# Shaping a minibinder for integration host factor subunit beta

Our target is integration host factor subunit beta from Bradyrhizobium: MIRSELVARIACRNSRLYQHDVENIVSTILGEIVAALERGDRVELRGFGIFSTKQRQARMNKNPRTGKLTRVDGKRFPHFKASKEMHGRLNATQDWKASSLPRRQSKGGVGAV

Our starting design is a 69-residue minibinder: SEWEGLSPEERYRKQAEKVLDEAVETGELRDFLKGGVDWLREQGREKPAELVQILVKAVEEEEAAAASS

Co-folded model of the target and the binder:
């Protein structure tokens, strides 16, 4: 996982933090974000972007493989939107919108194929 | 699909990890973490915010050192 390589790089360059400490801190913030999304809260990371959930209403869902209709209760799906401030900074370096962030996966991109 | 076998918690974790991985690749890790510190403090989560602030400082120091080399 790319995060593990980042953790190793930071730990190697900073004698104040061991890799274990970096892993713990990263796990802490990810866990806090997940907990907020589970509550249905928005997570605004000022200057970076916003995590939120999208609610789908209960409906009849058709299995595309078998054609069978089932009643599906509403579900929440995660969503992330980068801020305009982040767009300005990233564009100055490279067009991250086209290659780096999840715009191309906005509705579960890879799995929706 | 990717998320049909996943709990809501697993779906949210996958999204957050994906965003973090992309932030690392684009050089935006510091911005992610600083936004996280601000958000945690707004939530009253002082101890997690202090932990994340430690990493913010480490990343800023690494970036400053790289810029001077």
């Amino acid at each position: 996982m790319i995060r593990s390589e980042l953790v190793a790089r930071i730990a190697c360059r900073n004698s104040r933090l061991y890799q274990h400490d970096v892993e713990n801190i990263v796990s802490t913030i990810l866990g806090e974000i997940v907990a907020a999304l589970e509550r249905g809260d928005r997570v605004e990371l000022r200057g970076f972007g916003i995590f939120s959930t999208k609610q789908r209403q209960a409906r009849m869902n058709k299995n595309p493989r078998t054609g069978k209709l089932t009643r599906v209760d509403g579900k929440r799906f995660p969503h992330f939107k980068a801020s305009k401030e982040m767009h300005g900074r990233l564009n100055a370096t490279q067009d991250w919108k086209a290659s780096s962030l999840p715009r191309r996966q906005s509705k579960g991109g890879v799995g929706a194929v | 699909s990717e998320w049909e076998g996943l709990s809501p918690e697993e779906r949210y974790r996958k999204q957050a990890e994906k965003v973090l991985d992309e932030a690392v690749e684009t050089g935006e890790l510091r911005d992610f973490l600083k936004g996280g510190v601000d958000w945690l403090r707004e939530q009253g989560r002082e101890k997690p915010a202090e932990l994340v602030q430690i990493l913010v400082k480490a990343v800023e120091e690494e970036e400053a050192a790289a810029a001077s080399s």

The site spans helices and strands of the target. The binder's first helix lies across target L30, V34, F48, F51 and P78. Its second meets target I29, I33, V43 and L45, and its third rests against target I10, L17 and I25. Among these greasy residues sit charged ones, including target R3, E32 and R46.

All structures and binding changes here are computed predictions, unconfirmed by measurement. In each trial, a script mutates the best design so far, the incumbent, and we compare the two. Mutations always refer to the binder.

## 1. E22→L and P48→Y

We begin with E22→L and P48→Y, and predicted affinity stays about the same. Position 22, in the first helix, has no lasting contact with the target as either glutamate or leucine. In the third helix, P48 rests on target E32, and tyrosine extends that contact to target T28. Extra surface against these polar residues seems to offer little. The starting design remains the incumbent.

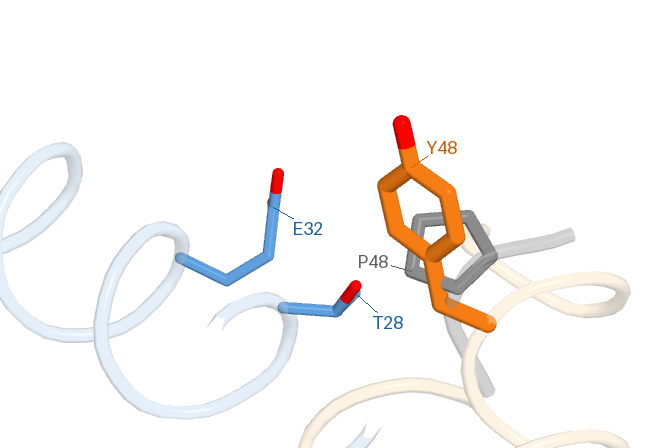
P48→Y beside target T28 and E32, with the old side chain in gray, the new one in orange and target residues in blue. In every panel, a dashed line is a polar contact in that particular model; the text counts only contacts that most of the models share.

## 2. E17→D and E22→R

With E17→D and E22→R, the design is predicted to bind more tightly. Both sit in the first helix. The shorter D17 keeps the salt bridge to target R3 and adds a hydrogen bond involving the backbone. Where E22 had no steady partner, R22 lies against target L90 and hydrogen-bonds to its backbone, a job suited to a long side chain with donors at its tip.

Binder D21 also pairs with target R3, while some packing on target I25 and F51 is lost. We cannot divide the credit between the mutations, and both enter the new incumbent.

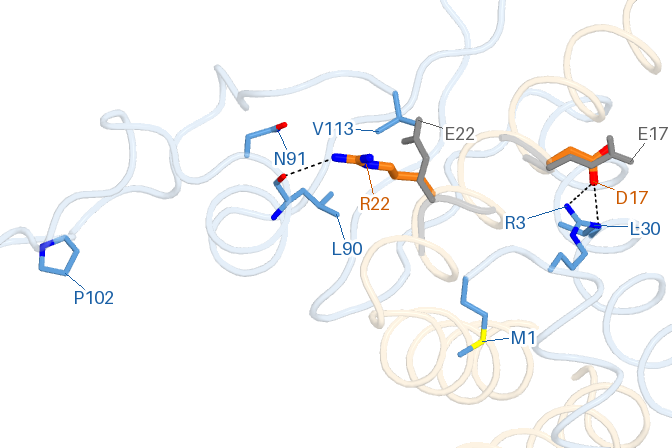
E22→R and E17→D, with target residues including R3, L30, L90 and N91.

## 3. P48→K

Next comes P48→K, which leaves predicted binding essentially unchanged. Lysine keeps proline's contact with target E32, adds a salt bridge to it and reaches target T28. Why no gain? Perhaps the charge pair only repays the cost of shedding water, and binder R45 already partners that glutamate. We keep proline.

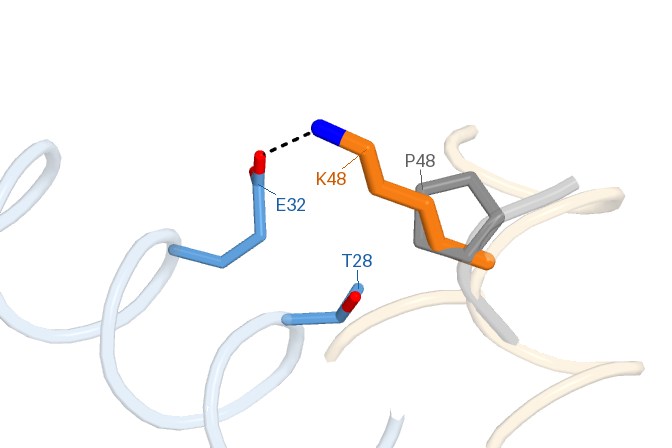
P48→K beside target T28 and E32.

## 4. W39→V

When we make W39→V in the second helix, predicted affinity decreases. Tryptophan spreads over target E32, I33, A36, V43 and L45, whereas valine only grazes this region. Small gains along the binder's third helix do not compensate. The likely lesson is that this broad, mostly hydrophobic patch needs a large side chain to cover it. W39 stays.

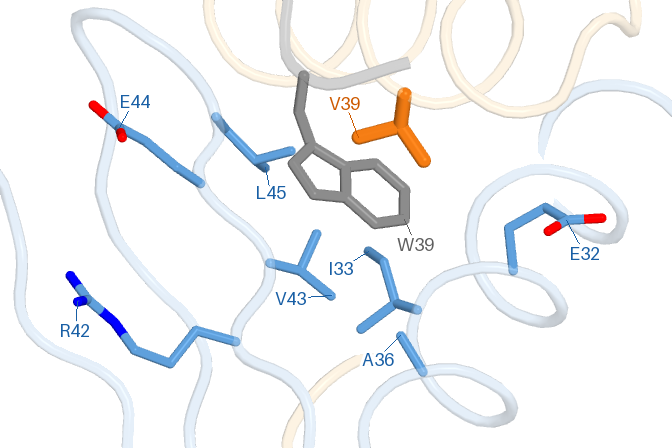
W39→V among target residues including E32, I33, A36, V43 and L45.

## 5. V24→I

For V24→I, in the first helix, predicted binding is stronger. Valine sits against target I2 and L6. Isoleucine holds both and also reaches target R3. It adds just one carbon and preserves the branching next to the backbone, so it plausibly fills spare room without disturbing the fit. This variant becomes the incumbent.

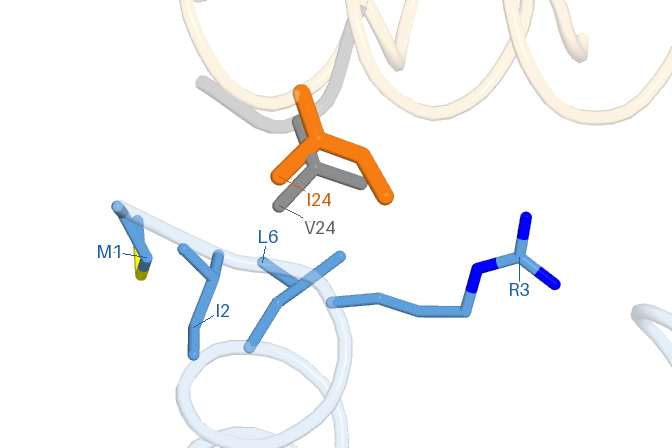
V24→I beside target M1, I2, R3 and L6.

## 6. I24→L and L55→F

Combining I24→L with L55→F gives a design predicted to bind more weakly. L24 keeps target L6 but leaves I2 and R3 for R9, I10 and R13. In the third helix, F55 retains leucine's contacts with target I10 and I25 and adds N14 and L17.

Meanwhile, binder D21 loses its salt bridge to target R3, and binder R22 stops packing on target L90. This looks like a rearranged interface, though either mutation could be responsible. Neither is kept.

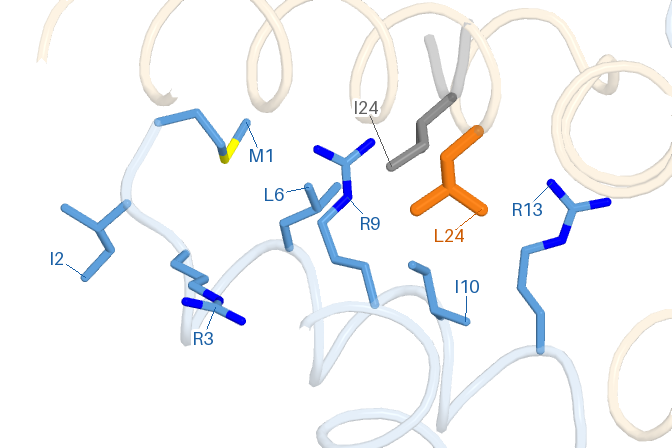
I24→L with target residues including I2, R3, L6, R9, I10 and R13.

## 7. R11→N

After R11→N in the first helix, predicted affinity is much as before. Arginine lies on target F77 and P78 and hydrogen-bonds to the backbone of target R76, but it also brings positive charge near target K75. Asparagine keeps only the P78 contact. Relief from repulsion, along with new contacts from binder W3, E4 and L6, may offset the losses. The incumbent stands.

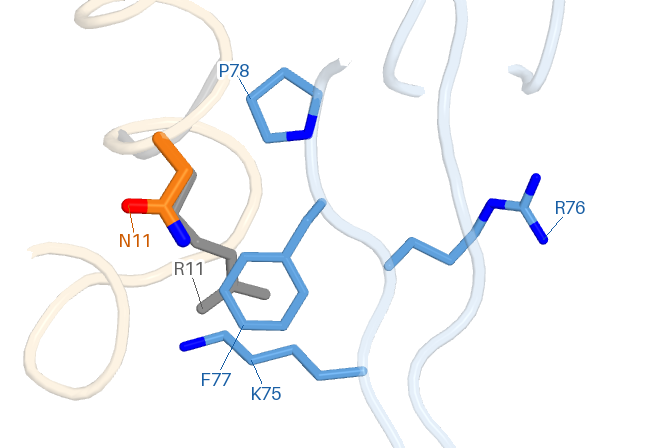
R11→N beside target K75, R76, F77 and P78.

## 8. Y12→I and A23→G

The pair Y12→I and A23→G, both in the first helix, makes the design less likely to bind, by the model. Isoleucine preserves tyrosine's contacts with target V34, L37, E38 and T53 but misses P78, and neighboring binder R11 loses its hold on target R76 and F77.

Glycine removes the methyl group that rested on target F48, and it generally destabilizes helices. Either change could explain the result, so we retain both Y12 and A23.

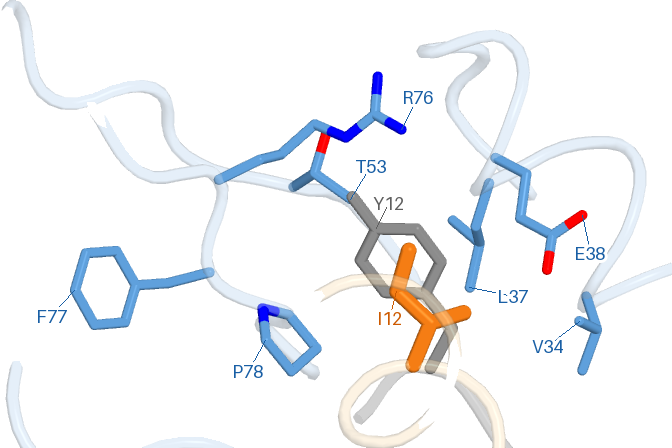
Y12→I among target residues including V34, L37, E38, T53 and P78.

## 9. L20→K and V59→Q

Now take L20→K with V59→Q: predicted binding is weaker. In the first helix, leucine sits against target R3 and L30. Lysine touches target V26 and L30, placing a charge in greasy surroundings near an arginine, and the salt bridges from binder D17 and D21 to target R3 disappear.

In the third helix, V59 only brushes target I10, and glutamine finds no steady partner. Position 20 is the more obvious suspect, but this trial does not isolate it. The incumbent is unchanged.

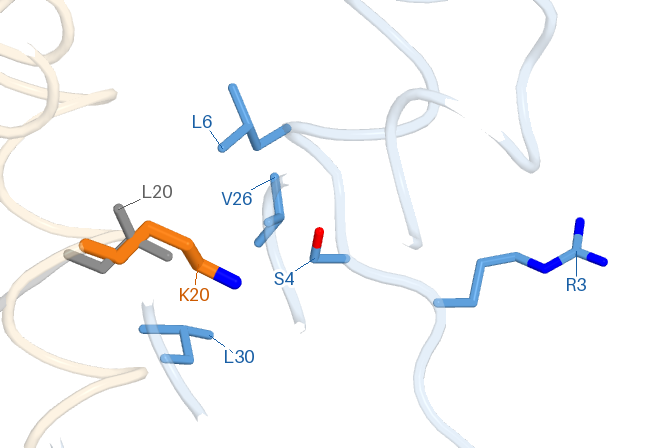
L20→K beside target R3, S4, L6, V26 and L30.

## 10. E25→R

Reversing a charge with E25→R makes no appreciable difference to predicted affinity. Either side chain at this first-helix position merely skims target M1, which probably explains why the sign matters so little. Binder W3 and F32 pick up some packing without a net benefit. We stay with glutamate.

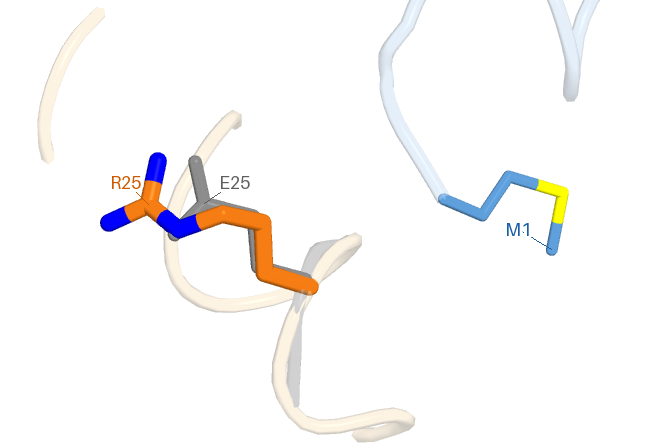
E25→R beside target M1.

## 11. R13→K

With R13→K, also in the first helix, predicted binding holds level. Both residues lean on target V34, presumably through the hydrocarbon stretch they share, and both are positive. A new hydrogen bond from binder R22 to the backbone of target A92 does not tip the balance. R13 is retained.

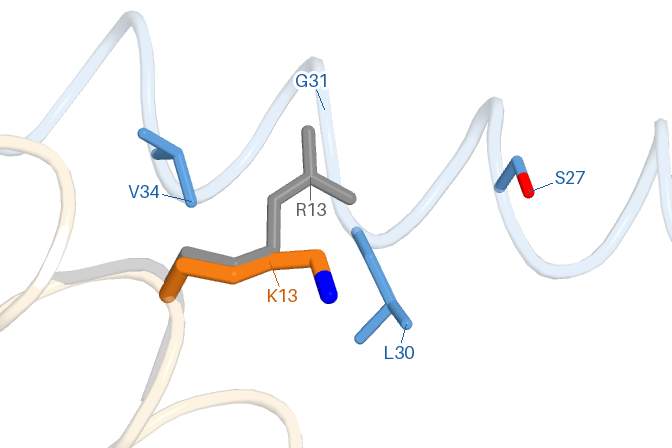
R13→K near target S27, L30, G31 and V34.

## 12. E9→K

The mutation E9→K is predicted to bind about as tightly as the incumbent. Glutamate and lysine both lie against target V34 and E38 from the first helix. You might expect lysine to pair with that target glutamate, but no salt bridge appears. The contact seems indifferent to charge, and E9 remains.

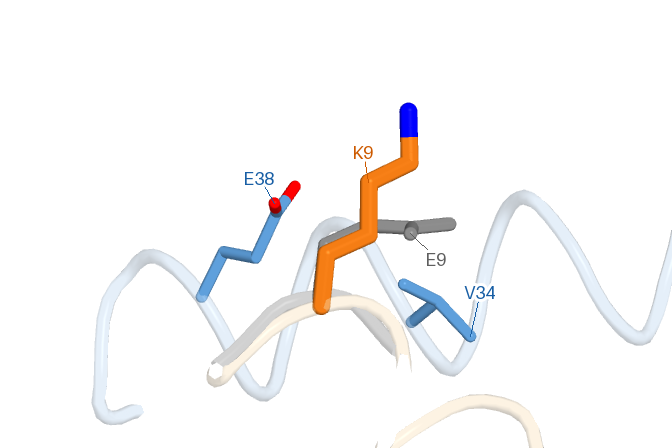
E9→K beside target V34 and E38.

## 13. L20→S

On making L20→S, we see predicted affinity decrease. Serine hydrogen-bonds to target R3 but gives up leucine's packing on target R3 and L30. Because this mutation comes alone, we can attribute the loss to position 20. Together with the lysine variant, it suggests a need for hydrophobic bulk that a polar contact cannot replace. Leucine stays.

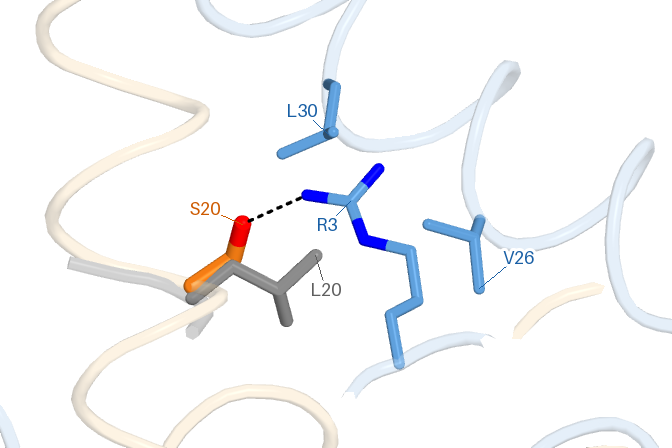
L20→S beside target R3, V26 and L30.

## 14. A65→P

The design carrying A65→P is predicted to bind more weakly. Alanine, late in the third helix, makes only a glancing contact with target R13, and proline has no steady contact. So small a loss hardly explains the result. Proline lacks the backbone NH that a helix uses for hydrogen bonding, so it may distort the binder. We keep alanine.

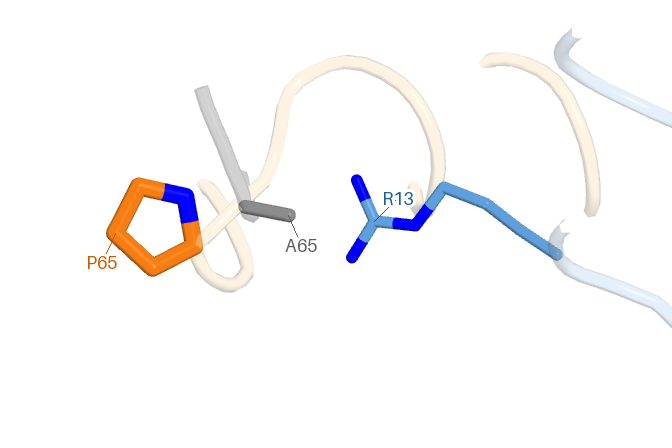
A65→P near target R13.

## 15. F32→I and L40→D

With F32→I and L40→D in the second helix, the design is far less likely to bind, by the model. In the incumbent, F32 nestles against target L45, F48 and F51, and L40 lies on target E32. The variant cannot be placed on the target with confidence, so we have no new contacts to read.

Isoleucine would remove a ring from an aromatic cluster, and aspartate would set one negative charge beside another. Either could contribute, and both are discarded.

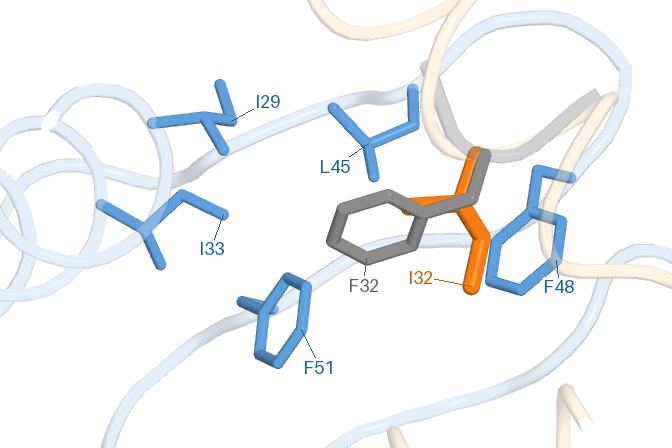
F32→I, with the variant laid onto the earlier design's pose, among target I29, I33, L45, F48 and F51.

## 16. Q43→D

For Q43→D in the second helix, predicted affinity is roughly unchanged. Glutamine scarcely reaches target R39, while aspartate forms a salt bridge with it. As with lysine at position 48, the new pair brings no clear gain, perhaps because water serves both charges nearly as well. The incumbent holds.

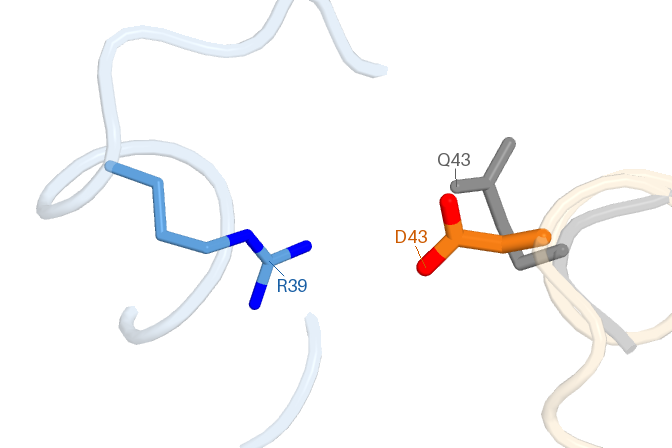
Q43→D beside target R39.

## 17. E62→L

Under E62→L, predicted binding is neither clearly stronger nor weaker. This third-helix glutamate rests on target R9 and forms a salt bridge with target R13. Leucine keeps the packing and drops the bridge, while binder W3 and E4 gain contacts elsewhere. The bridge appears dispensable, but with no improvement we retain E62.

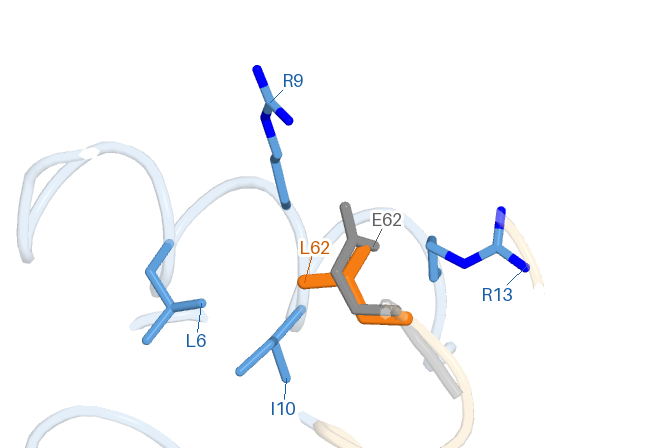
E62→L near target L6, R9, I10 and R13.

## The resulting design

The best design overall carries E17→D, E22→R and V24→I: SEWEGLSPEERYRKQADKVLDRAIETGELRDFLKGGVDWLREQGREKPAELVQILVKAVEEEEAAAASS

It is predicted to bind more tightly than the starting design, and its interface is modelled with confidence.

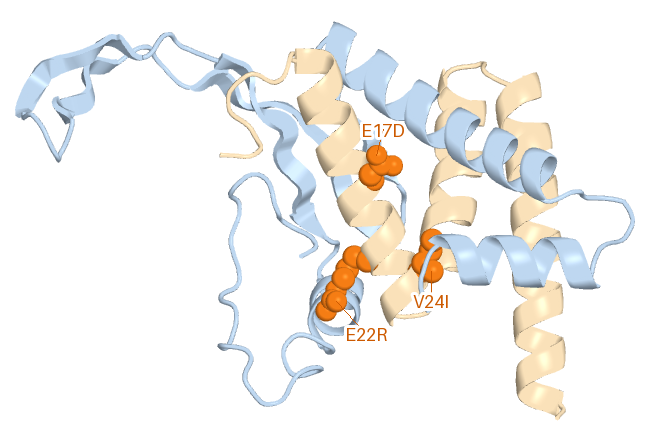
The whole final complex, with the target in pale blue, the binder in pale orange and the side chains that differ from the start as orange spheres.

## What this target wants from a binder

The predictions favor well-fitted hydrophobic side chains. The clearest evidence is for a large aromatic at binder position 39 over target I33, A36 and V43, leucine at 20 against target L30, and isoleucine at 24 against target I2, R3 and L6. Binder F32 in the aromatic cluster, Y12 reaching target P78, A23 on target F48, L40 on target E32 and L55 on target I10 and I25 also look worth preserving, although each was changed only alongside another mutation.

Among polar contacts, the favored arrangement has aspartates at binder 17 and 21 pairing with target R3, and arginine at 22 reaching the backbone of target L90. Binder positions 9, 11, 13, 25, 43, 48 and 62 tolerate the replacements tried, and new salt bridges from 43 or 48 bring no predicted gain.

The predictions argue against shrinking W39, making position 20 polar, putting proline at 65 and, most strongly, combining F32→I with L40→D.